Side-chain edits to a minibinder against a Bacteriovoracales PPM-type phosphatase

The site on this target, a PPM-type phosphatase domain-containing protein from Bacteriovoracales, is a largely helical surface where hydrophobic side chains lie among charged and polar ones. A binder has to cover the nonpolar groups while leaving their polar neighbours with either a partner or access to water. The structures and binding changes described here are a computational model's predictions, not experimental observations.

Target sequence: MEVICAGISDIGRKRETNQDSIYVSNSTRFYVVADGMGGHSGGDLASTMAVKHMSEFMKTAKNYEGTPGKSLKEAILFANKSIKDFADADVSLNGMGTTVVSILFGKDNVAIGNVGDSRAYIINNQQIYQLTRDHSMVQEKINMGIYTRTQGADDPHKNVLSRTVGYDADIEVDIFSYKPKKGDFFMLCSDGLHGKVSDEDILYLIKKTLLEKNEVSFSSIRDCLQTLVRQANENGGQDNISIIIAAMQ

Starting design, an 89-residue minibinder: MSKKQKKILKQVRKELKEYEKEIKKFQKLVDKGDRPASKKERKAFIKLVLEFMQFWVKYEIEIANTPEILKKAHKAYELLLKILKKMSQ

Structure prediction before any mutation:
């Protein structure tokens, strides 16, 4: 079973810099979206370091195809330690960190790792499903019954994260394992997409640009990515927008 | 090795050498130690760190597959971390 994958990272309409980073490696079947945060270029540095350290880890990993979930978790923990060590060295970098959502295709399974509020979705059978849960303070309050979903959506601090890579010495990494089938699509994205385009509208655009085609290609995936970015920008473009789509052939 | 691959490796070695020179300038600054680094100097150093990480990601295949370049890149990264710690003192 082969994977066709492409990604896009767009600054958006309002930001002066792009603090997102993406990594797309078809040779290692490993993909990352990182959404950086922190002043004085701290966010840009944190997301870049996450991609650098995770990609380097994967190139030196000895047997990730048999245990993709373990390898992915170890890559994220390695990035966390490296970024935290760097951030601790300079007060101007205090609080820098990044989200990480990542996918690693093993022999028979796919592993998805998540820290933060970037998301992984699966699209199959003409439906879209969120695979990851957001690590945000608002989501924690909703899970505890303190907030309704409407109260969470209206909270002015709805973007405050409960987990980030590079902030704490010890982090909890969510690992999800999935057995892919032909025709499955996986999407990784930063909140620049999912905070601006509803799941229903994402699905509609994926149907229009990918699922209604006779054949999925690199070109059709890139067209879909561009359409999704355009929609997020039309809906305000307040944040950096990063998307990776992987098609199971 | 193809002509295209040799050209890319020559560029990677050239850029790495330029980063090594810039890192040495900041090393001398912090080793002199006669005053704290200014806001402007700290901003410039953080920009250098970011550019070096972006360089590494851009050429990650060439660096990973070329042991002498990989060793130099790791040494440069370790030195960047040491310089950053000294700038914060």
């Amino acid at each position: 079973m082969e994977v066709i994958c492409a990604g896009i990272s767009d600054i958006g309409r309002k930001r002066e810099t792009n603090q997102d980073s993406i990594y797309v490696s078809n040779s290692t079947r490993f993909y990352v979206v990182a959404d950086g945060m922190g002043g004085h270029s701290g966010g840009d540095l944190a997301s870049t370091m996450a991609v650098k350290h995770m990609s380097e880890f994967m190139k030196t990993a000895k047997n990730y195809e048999g245990t993709p979930g373990k390898s992915l978790k170890e890559a994220i923990l390695f990035a966390n330690k490296s970024i935290k060590d760097f951030a601790d060295a300079d007060v101007s970098l205090n609080g820098m960190g990044t989200t990480v959502v990542s996918i690693l295709f093993g022999k028979d399974n796919v592993a998805i790792g998540n820290v933060g509020d970037s998301r992984a979705y699966i699209i199959n059978n003409q439906q879209i499903y969120q695979l990851t849960r957001d690590h945000s303070m608002v989501q924690e309050k909703i899970n505890m019954g303190i907030y309704t979903r409407t109260q969470g959506a209206d909270d002015p601090h709805k973007n405050v994260l409960s987990r980030t890579v590079g902030y704490d010495a010890d982090i909890e990494v969510d690992i999800f394992s999935y057995k892919p089938k032909k025709g499955d699509f996986f999407m990784l994205c930063s909140d620049g997409l999912h905070g601006k385009v509803s799941d229903e509208d994402i699905l509609y655009l994926i149907k229009k640009t990918l699922l209604e085609k006779n054949e999925v290609s690199f070109s059709s995936i890139r067209d879909c990515l561009q359409t999704l970015v355009r929609q997020a920008n039309e809906n305000g473009g307040q944040d950096n927008i990063s998307i990776i789509i992987a098609a199971m052939q | 090795m193809s002509k295209k691959q040799k050209k890319i490796l020559k560029q990677v070695r050239k850029e790495l050498k330029e980063y090594e020179k810039e890192i040495k300038k900041f090393q001398k600054l912090v080793d002199k130690g006669d005053r704290p680094a200014s806001k402007k100097e700290r901003k410039a150093f953080i920009k250098l760190v970011l550019e070096f990480m972006q360089f590494w990601v851009k050429y990650e295949i060439e660096i990973a597959n070329t042991p002498e370049i990989l060793k130099k890149a790791h040494k440069a990264y370790e030195l960047l971390l040491k310089i950053l710690k000294k700038m914060s003192q």

The binder meets the target through its second and third helices. On helix 2, I46, V49, L50, M53, W56 and V57 cover a surface that includes target L93, F86, T48, M49 and K52. They are flanked by salt bridges from binder R42 to target D90 and from binder E60 to target K59. Helix 3 lies against target H53, E56, F86, A89 and D90. Each design is compared with the reference, meaning the best design so far, which is initially the starting sequence.

1. The I46H design is a far better predicted binder than the start. On binder helix 2, isoleucine rests against target L93. Histidine preserves that contact, adds one with target L45 and forms a hydrogen bond to target D90. The gain probably arises because its ring offers both a flat face to the leucines and a polar edge to the carboxylate. This design becomes the reference.

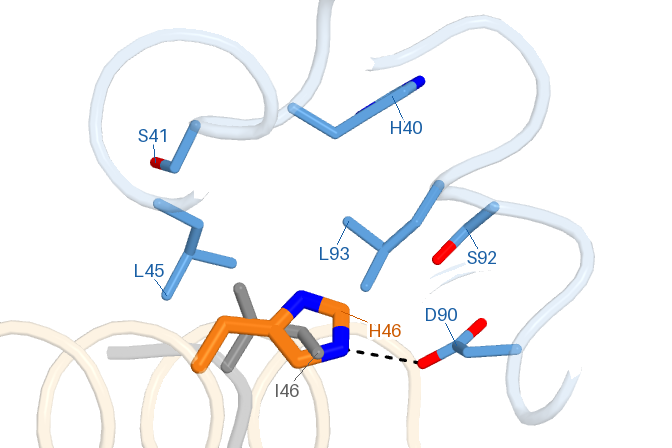
Binder edit I46H, with the old side chain in gray, the new one in orange and target residues, including L45, D90 and L93, in blue. In every panel, a dashed line is a polar contact in that particular model; the text goes by what most predictions agree on, which may be fewer bonds.

2. S88G is predicted to be tolerated, with binding about level with the reference. The serine, near the end of binder helix 3, donates a hydrogen bond to the backbone of target A89, whereas glycine only grazes target A89 and D90. That bond appears to be worth little, perhaps because water can readily replace it. The edit is not carried forward.

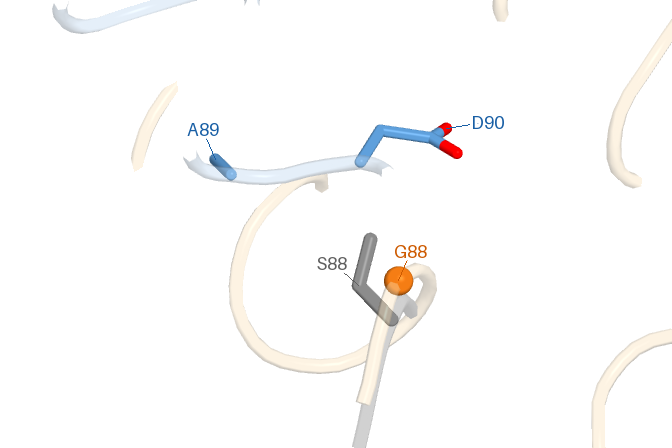
Binder edit S88G beside target A89 and D90.

3. L84Y leaves predicted binding essentially unchanged. Like the leucine it replaces on helix 3, tyrosine lies against target F86, A89 and D90, and it adds a hydrogen bond to the F86 backbone. Elsewhere, binder M53 and S88 gain contact with target T48 and A89, respectively, while binder V49 parts from target L45 and binder H74 loses its hydrogen bond to target E56. These gains and losses may offset one another. The reference retains L84.

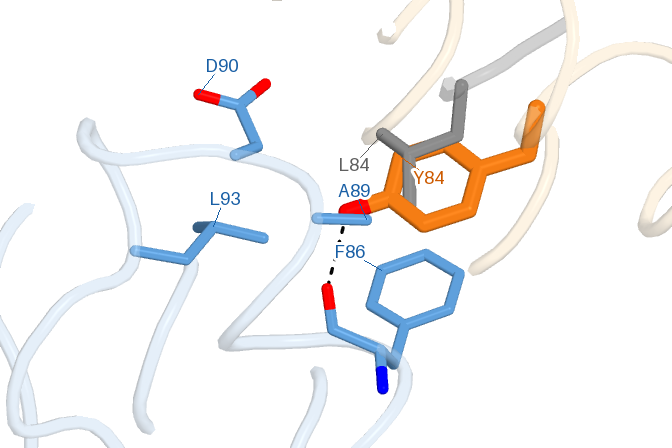
Binder edit L84Y with target F86, A89, D90 and L93.

4. R42E is predicted to be severely damaging. The arginine on helix 2 forms a salt bridge with target D90, but with glutamate there the binder cannot be placed reliably on the target. Repulsion between the carboxylates is a plausible cause, although there are no dependable new contacts to confirm it. R42 stays.

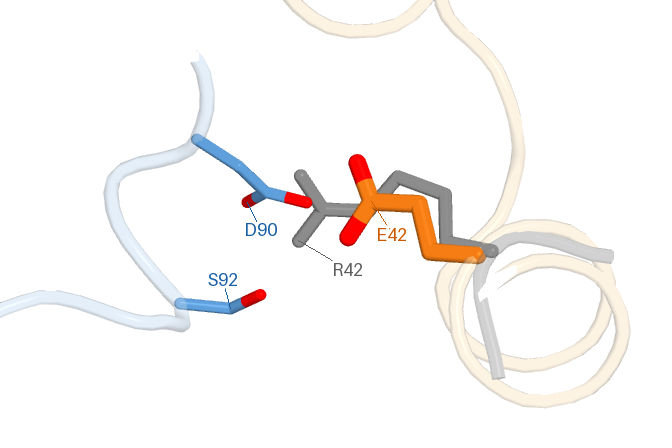
Binder edit R42E near target D90 and S92.

5. With V49W, the design is predicted to bind much worse. The helix 2 valine sits against target L45 and F86 in the reference, and the tryptophan variant yields no trustworthy bound arrangement. The large indole is probably difficult to accommodate in a space occupied by a small branched side chain. The edit is dropped.

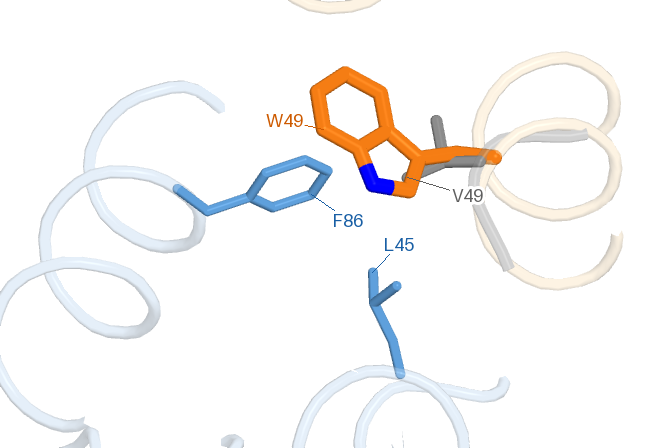
Binder edit V49W with target L45 and F86.

6. K85L gives a poorer predicted binder. Lysine at this helix 3 position makes only glancing contact with target A89, while leucine settles against it. The closer contact brings no predicted benefit, and the contacts alone do not explain the decline. The reference keeps K85.

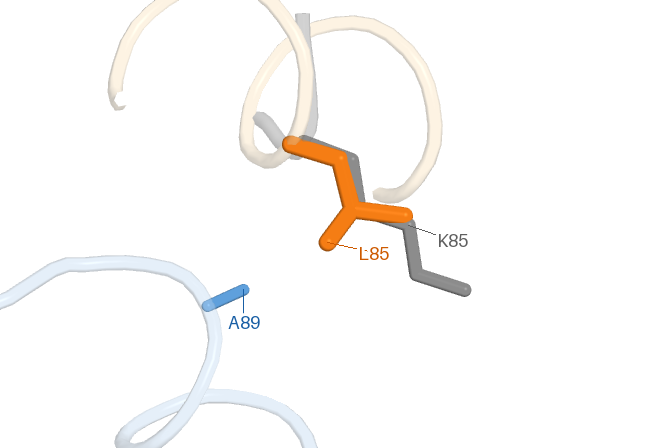
Binder edit K85L next to target A89.

7. E60D is predicted to be strongly advantageous. Aspartate on helix 2 does what glutamate does: it lies against target Y23 and K59, with a hydrogen bond to the first and a salt bridge to the second. Elsewhere, the salt bridge between binder R42 and target D90 disappears, so the contacts offer no direct explanation for the gain. One possibility is that aspartate, shorter by a methylene group, gives up less flexibility in reaching the same partners. The reference is now I46H+E60D.

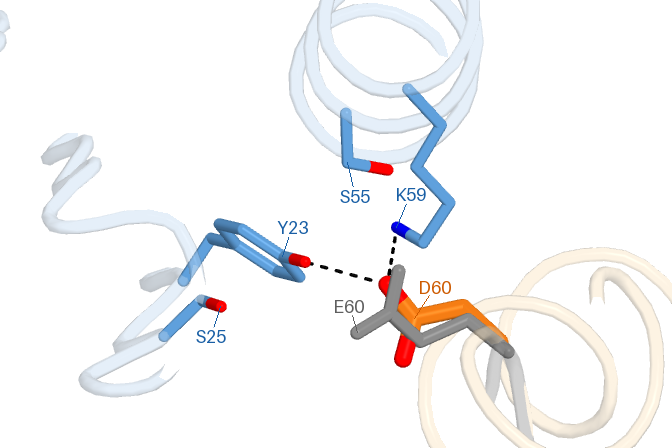
Binder edit E60D among target Y23, S25, S55 and K59.

8. The I61G design is predicted to bind about as well as the reference. Isoleucine on helix 2 only brushes target S27 and K59, and glycine retains a marginal approach to K59. Removing the side chain has so little effect that it seems peripheral to the interface. The edit is not adopted.

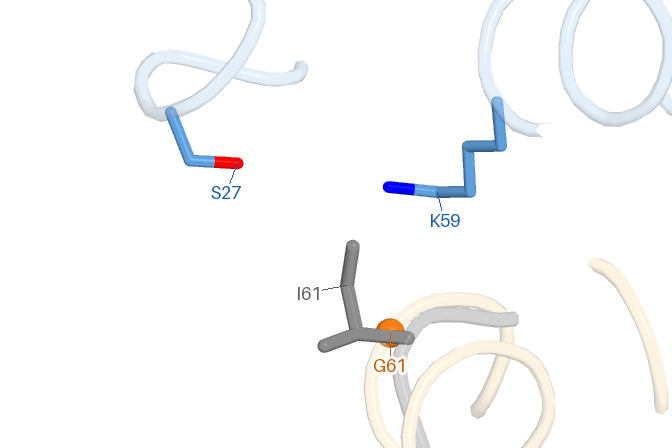
Binder edit I61G near target S27 and K59.

9. V49W, now made on the I46H+E60D reference, is predicted to bind worse. Here the tryptophan can be placed: it keeps the valine's contact with target F86 but meets target M49 in place of L45. On the neighbouring helix 3, binder L81 loses contact with target F86, and binder L84 with target D90. This suggests that the indole crowds the surrounding packing, which would also fit the larger loss in design 5. V49 is retained.

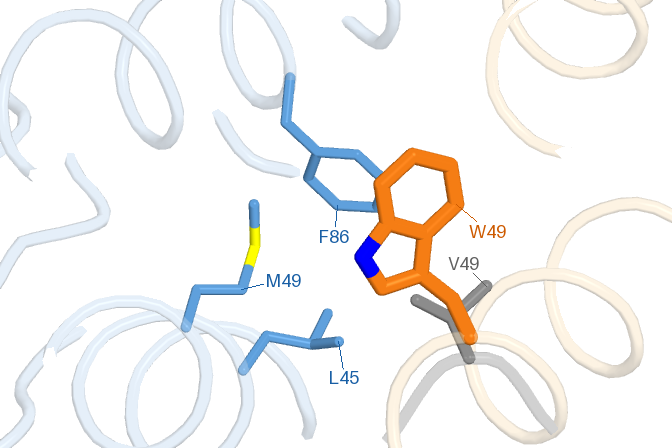
Binder edit V49W with target L45, M49 and F86.

10. L84H produces a better predicted binder. Histidine keeps the leucine's contacts with target F86 and D90, gives up target A89 and forms a hydrogen bond to the F86 backbone. Binder M53 also gains contact with target L45 and T48, and binder W56 replaces H74 as the hydrogen-bond partner of target E56. Tyrosine makes a backbone bond to the same residue without benefit in design 3, so that bond alone is unlikely to be the reason. The smaller ring may fit more easily, although the two edits are made on different references. The reference becomes I46H+E60D+L84H.

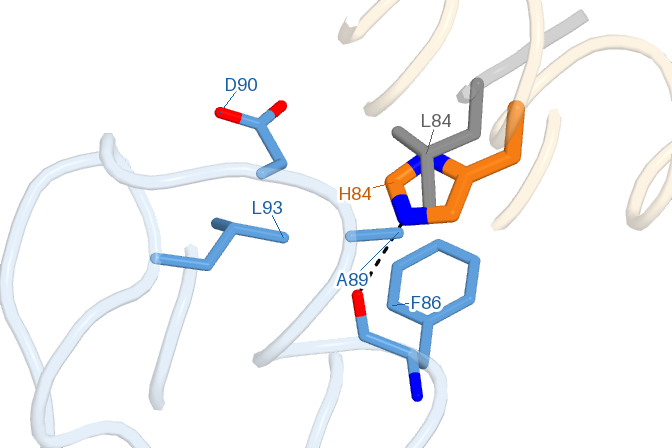
Binder edit L84H with target F86, A89, D90 and L93.

11. K85F is predicted to be neutral. Where lysine scarcely reaches target A89, phenylalanine lies against target D85 and A89, and binder S88 also gains contact with A89. As with leucine in design 6, extra nonpolar contact here fails to improve predicted binding. The contacts do not establish why only leucine is damaging. The reference is unchanged.

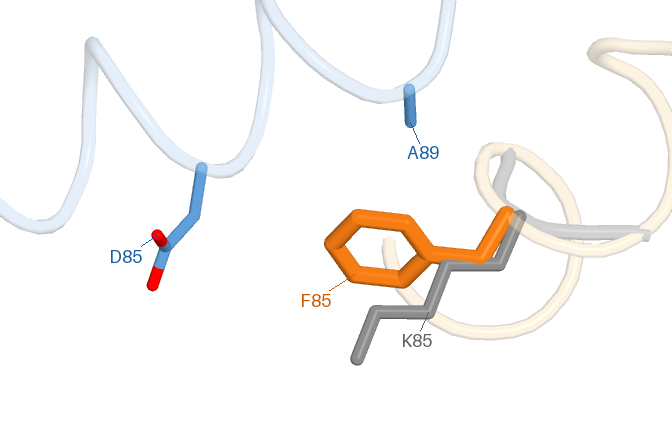
Binder edit K85F beside target D85 and A89.

12. The M53Q design is a far poorer predicted binder. In the reference, this methionine in the middle of helix 2 nestles among target L45, T48, M49 and K52. With glutamine, no convincing complex is obtained. The two side chains are similar in length, so the likely difficulty is polarity: an amide would have to shed water to enter a largely nonpolar contact. M53 stays.

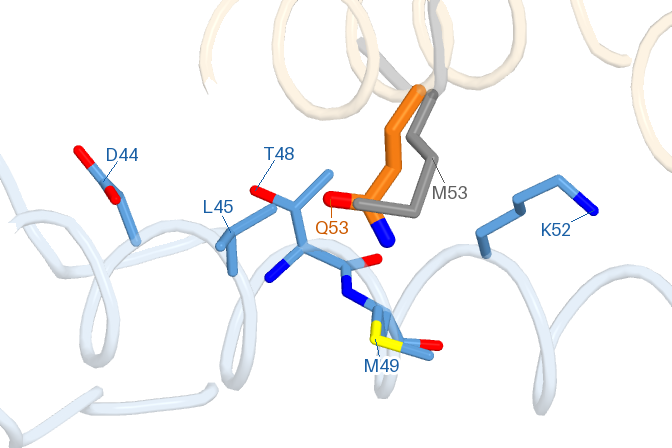
Binder edit M53Q, overlaid on the earlier design's pose, with target D44, L45, T48, M49 and K52.

13. H74K is predicted to be tolerated, without gain. In the current reference, the helix 3 histidine is only at the fringe of target E56, and lysine finds no consistent partner on the target. A nearby opposite charge evidently does not guarantee a salt bridge. The edit is set aside.

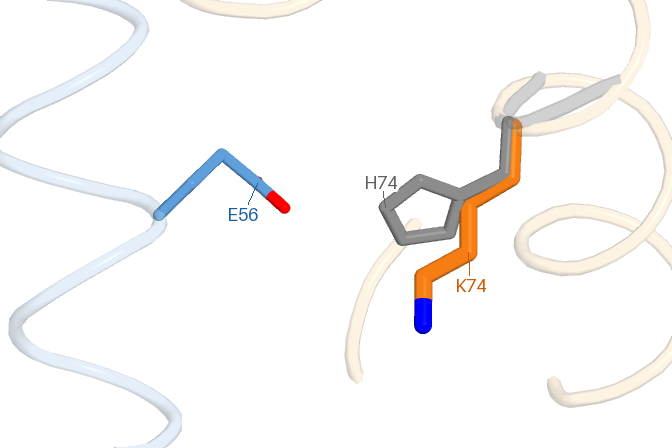
Binder edit H74K near target E56.

14. H74R makes no appreciable difference to predicted binding. Arginine skims target E56, as histidine does, and comes only loosely near target T60. Together with design 13, this suggests that position 74 contributes little in this reference. H74 is kept.

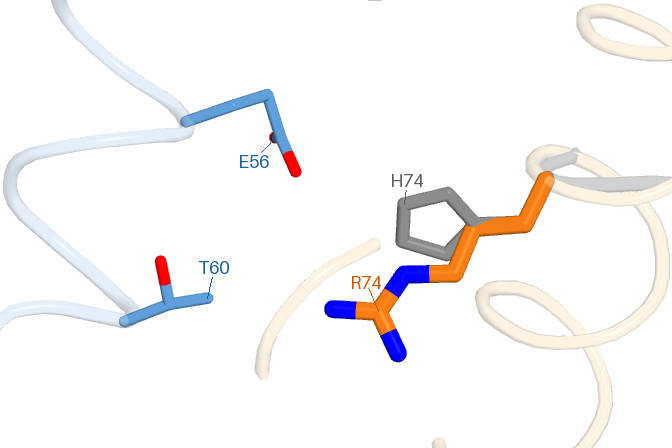
Binder edit H74R near target E56 and T60.

15. With D60T, the design is predicted to bind worse. Aspartate's hydrogen bond to target Y23 and salt bridge with target K59 are lost, and threonine makes no lasting contact in their place. Binder R42 regains its salt bridge with target D90, and the hydrogen bond to target E56 passes from binder W56 back to H74, but these shifts apparently do not compensate. Threonine probably lacks the charge and reach that let both acidic side chains engage this patch. D60 is retained.

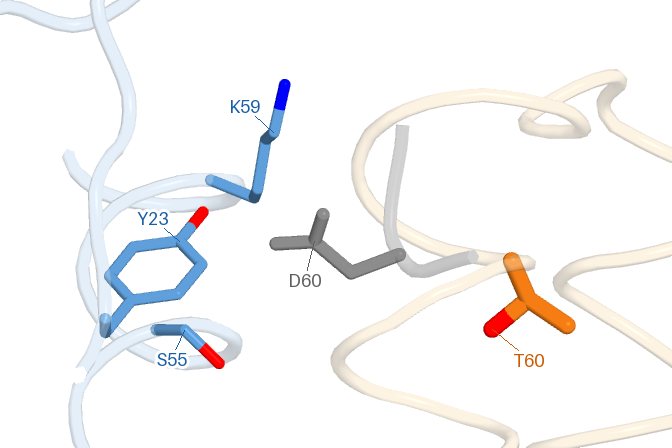
Binder edit D60T with target Y23, S55 and K59.

The best design overall is design 10, I46H+E60D+L84H. It is predicted to bind far better than the start, and its interface is modelled with confidence.

Final sequence: MSKKQKKILKQVRKELKEYEKEIKKFQKLVDKGDRPASKKERKAFHKLVLEFMQFWVKYDIEIANTPEILKKAHKAYELLLKIHKKMSQ

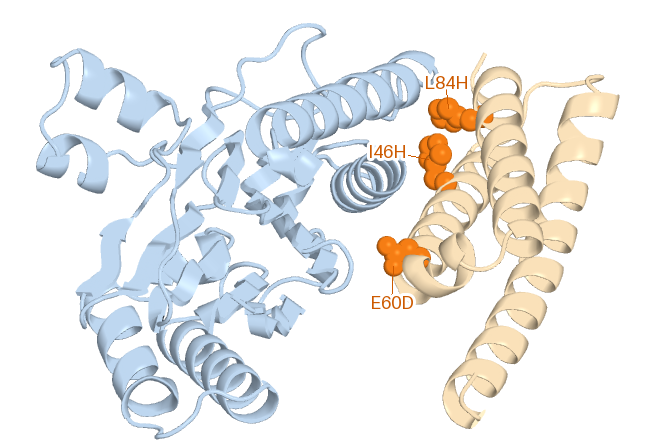
The final complex, with the target in pale blue, the binder in pale orange and the side chains changed by I46H+E60D+L84H as orange spheres.

Against this target, the predictions favor a closely fitted nonpolar centre on binder helix 2. This means a small side chain such as valine at position 49, against target L45 and F86, and a flexible hydrophobic one such as methionine at position 53, among target L45, T48, M49 and K52. Binder L50, W56, V57, A64, Y77 and L81 also line the modelled interface, but no edit tests their preferences.

Around that centre, the predictions favor compact polar side chains with specific partners. These are histidine at binder position 46, for target D90 and the adjacent leucines, histidine at 84, for the backbone of target F86, and a carboxylate at 60, preferably aspartate, for target Y23 and K59. They disfavor tryptophan's bulk at binder position 49, a polar amide at 53, a negative charge at 42, threonine at 60 and leucine at 85. Binder positions 61, 74 and 88 tolerate the edits tried but show no predicted gain from them.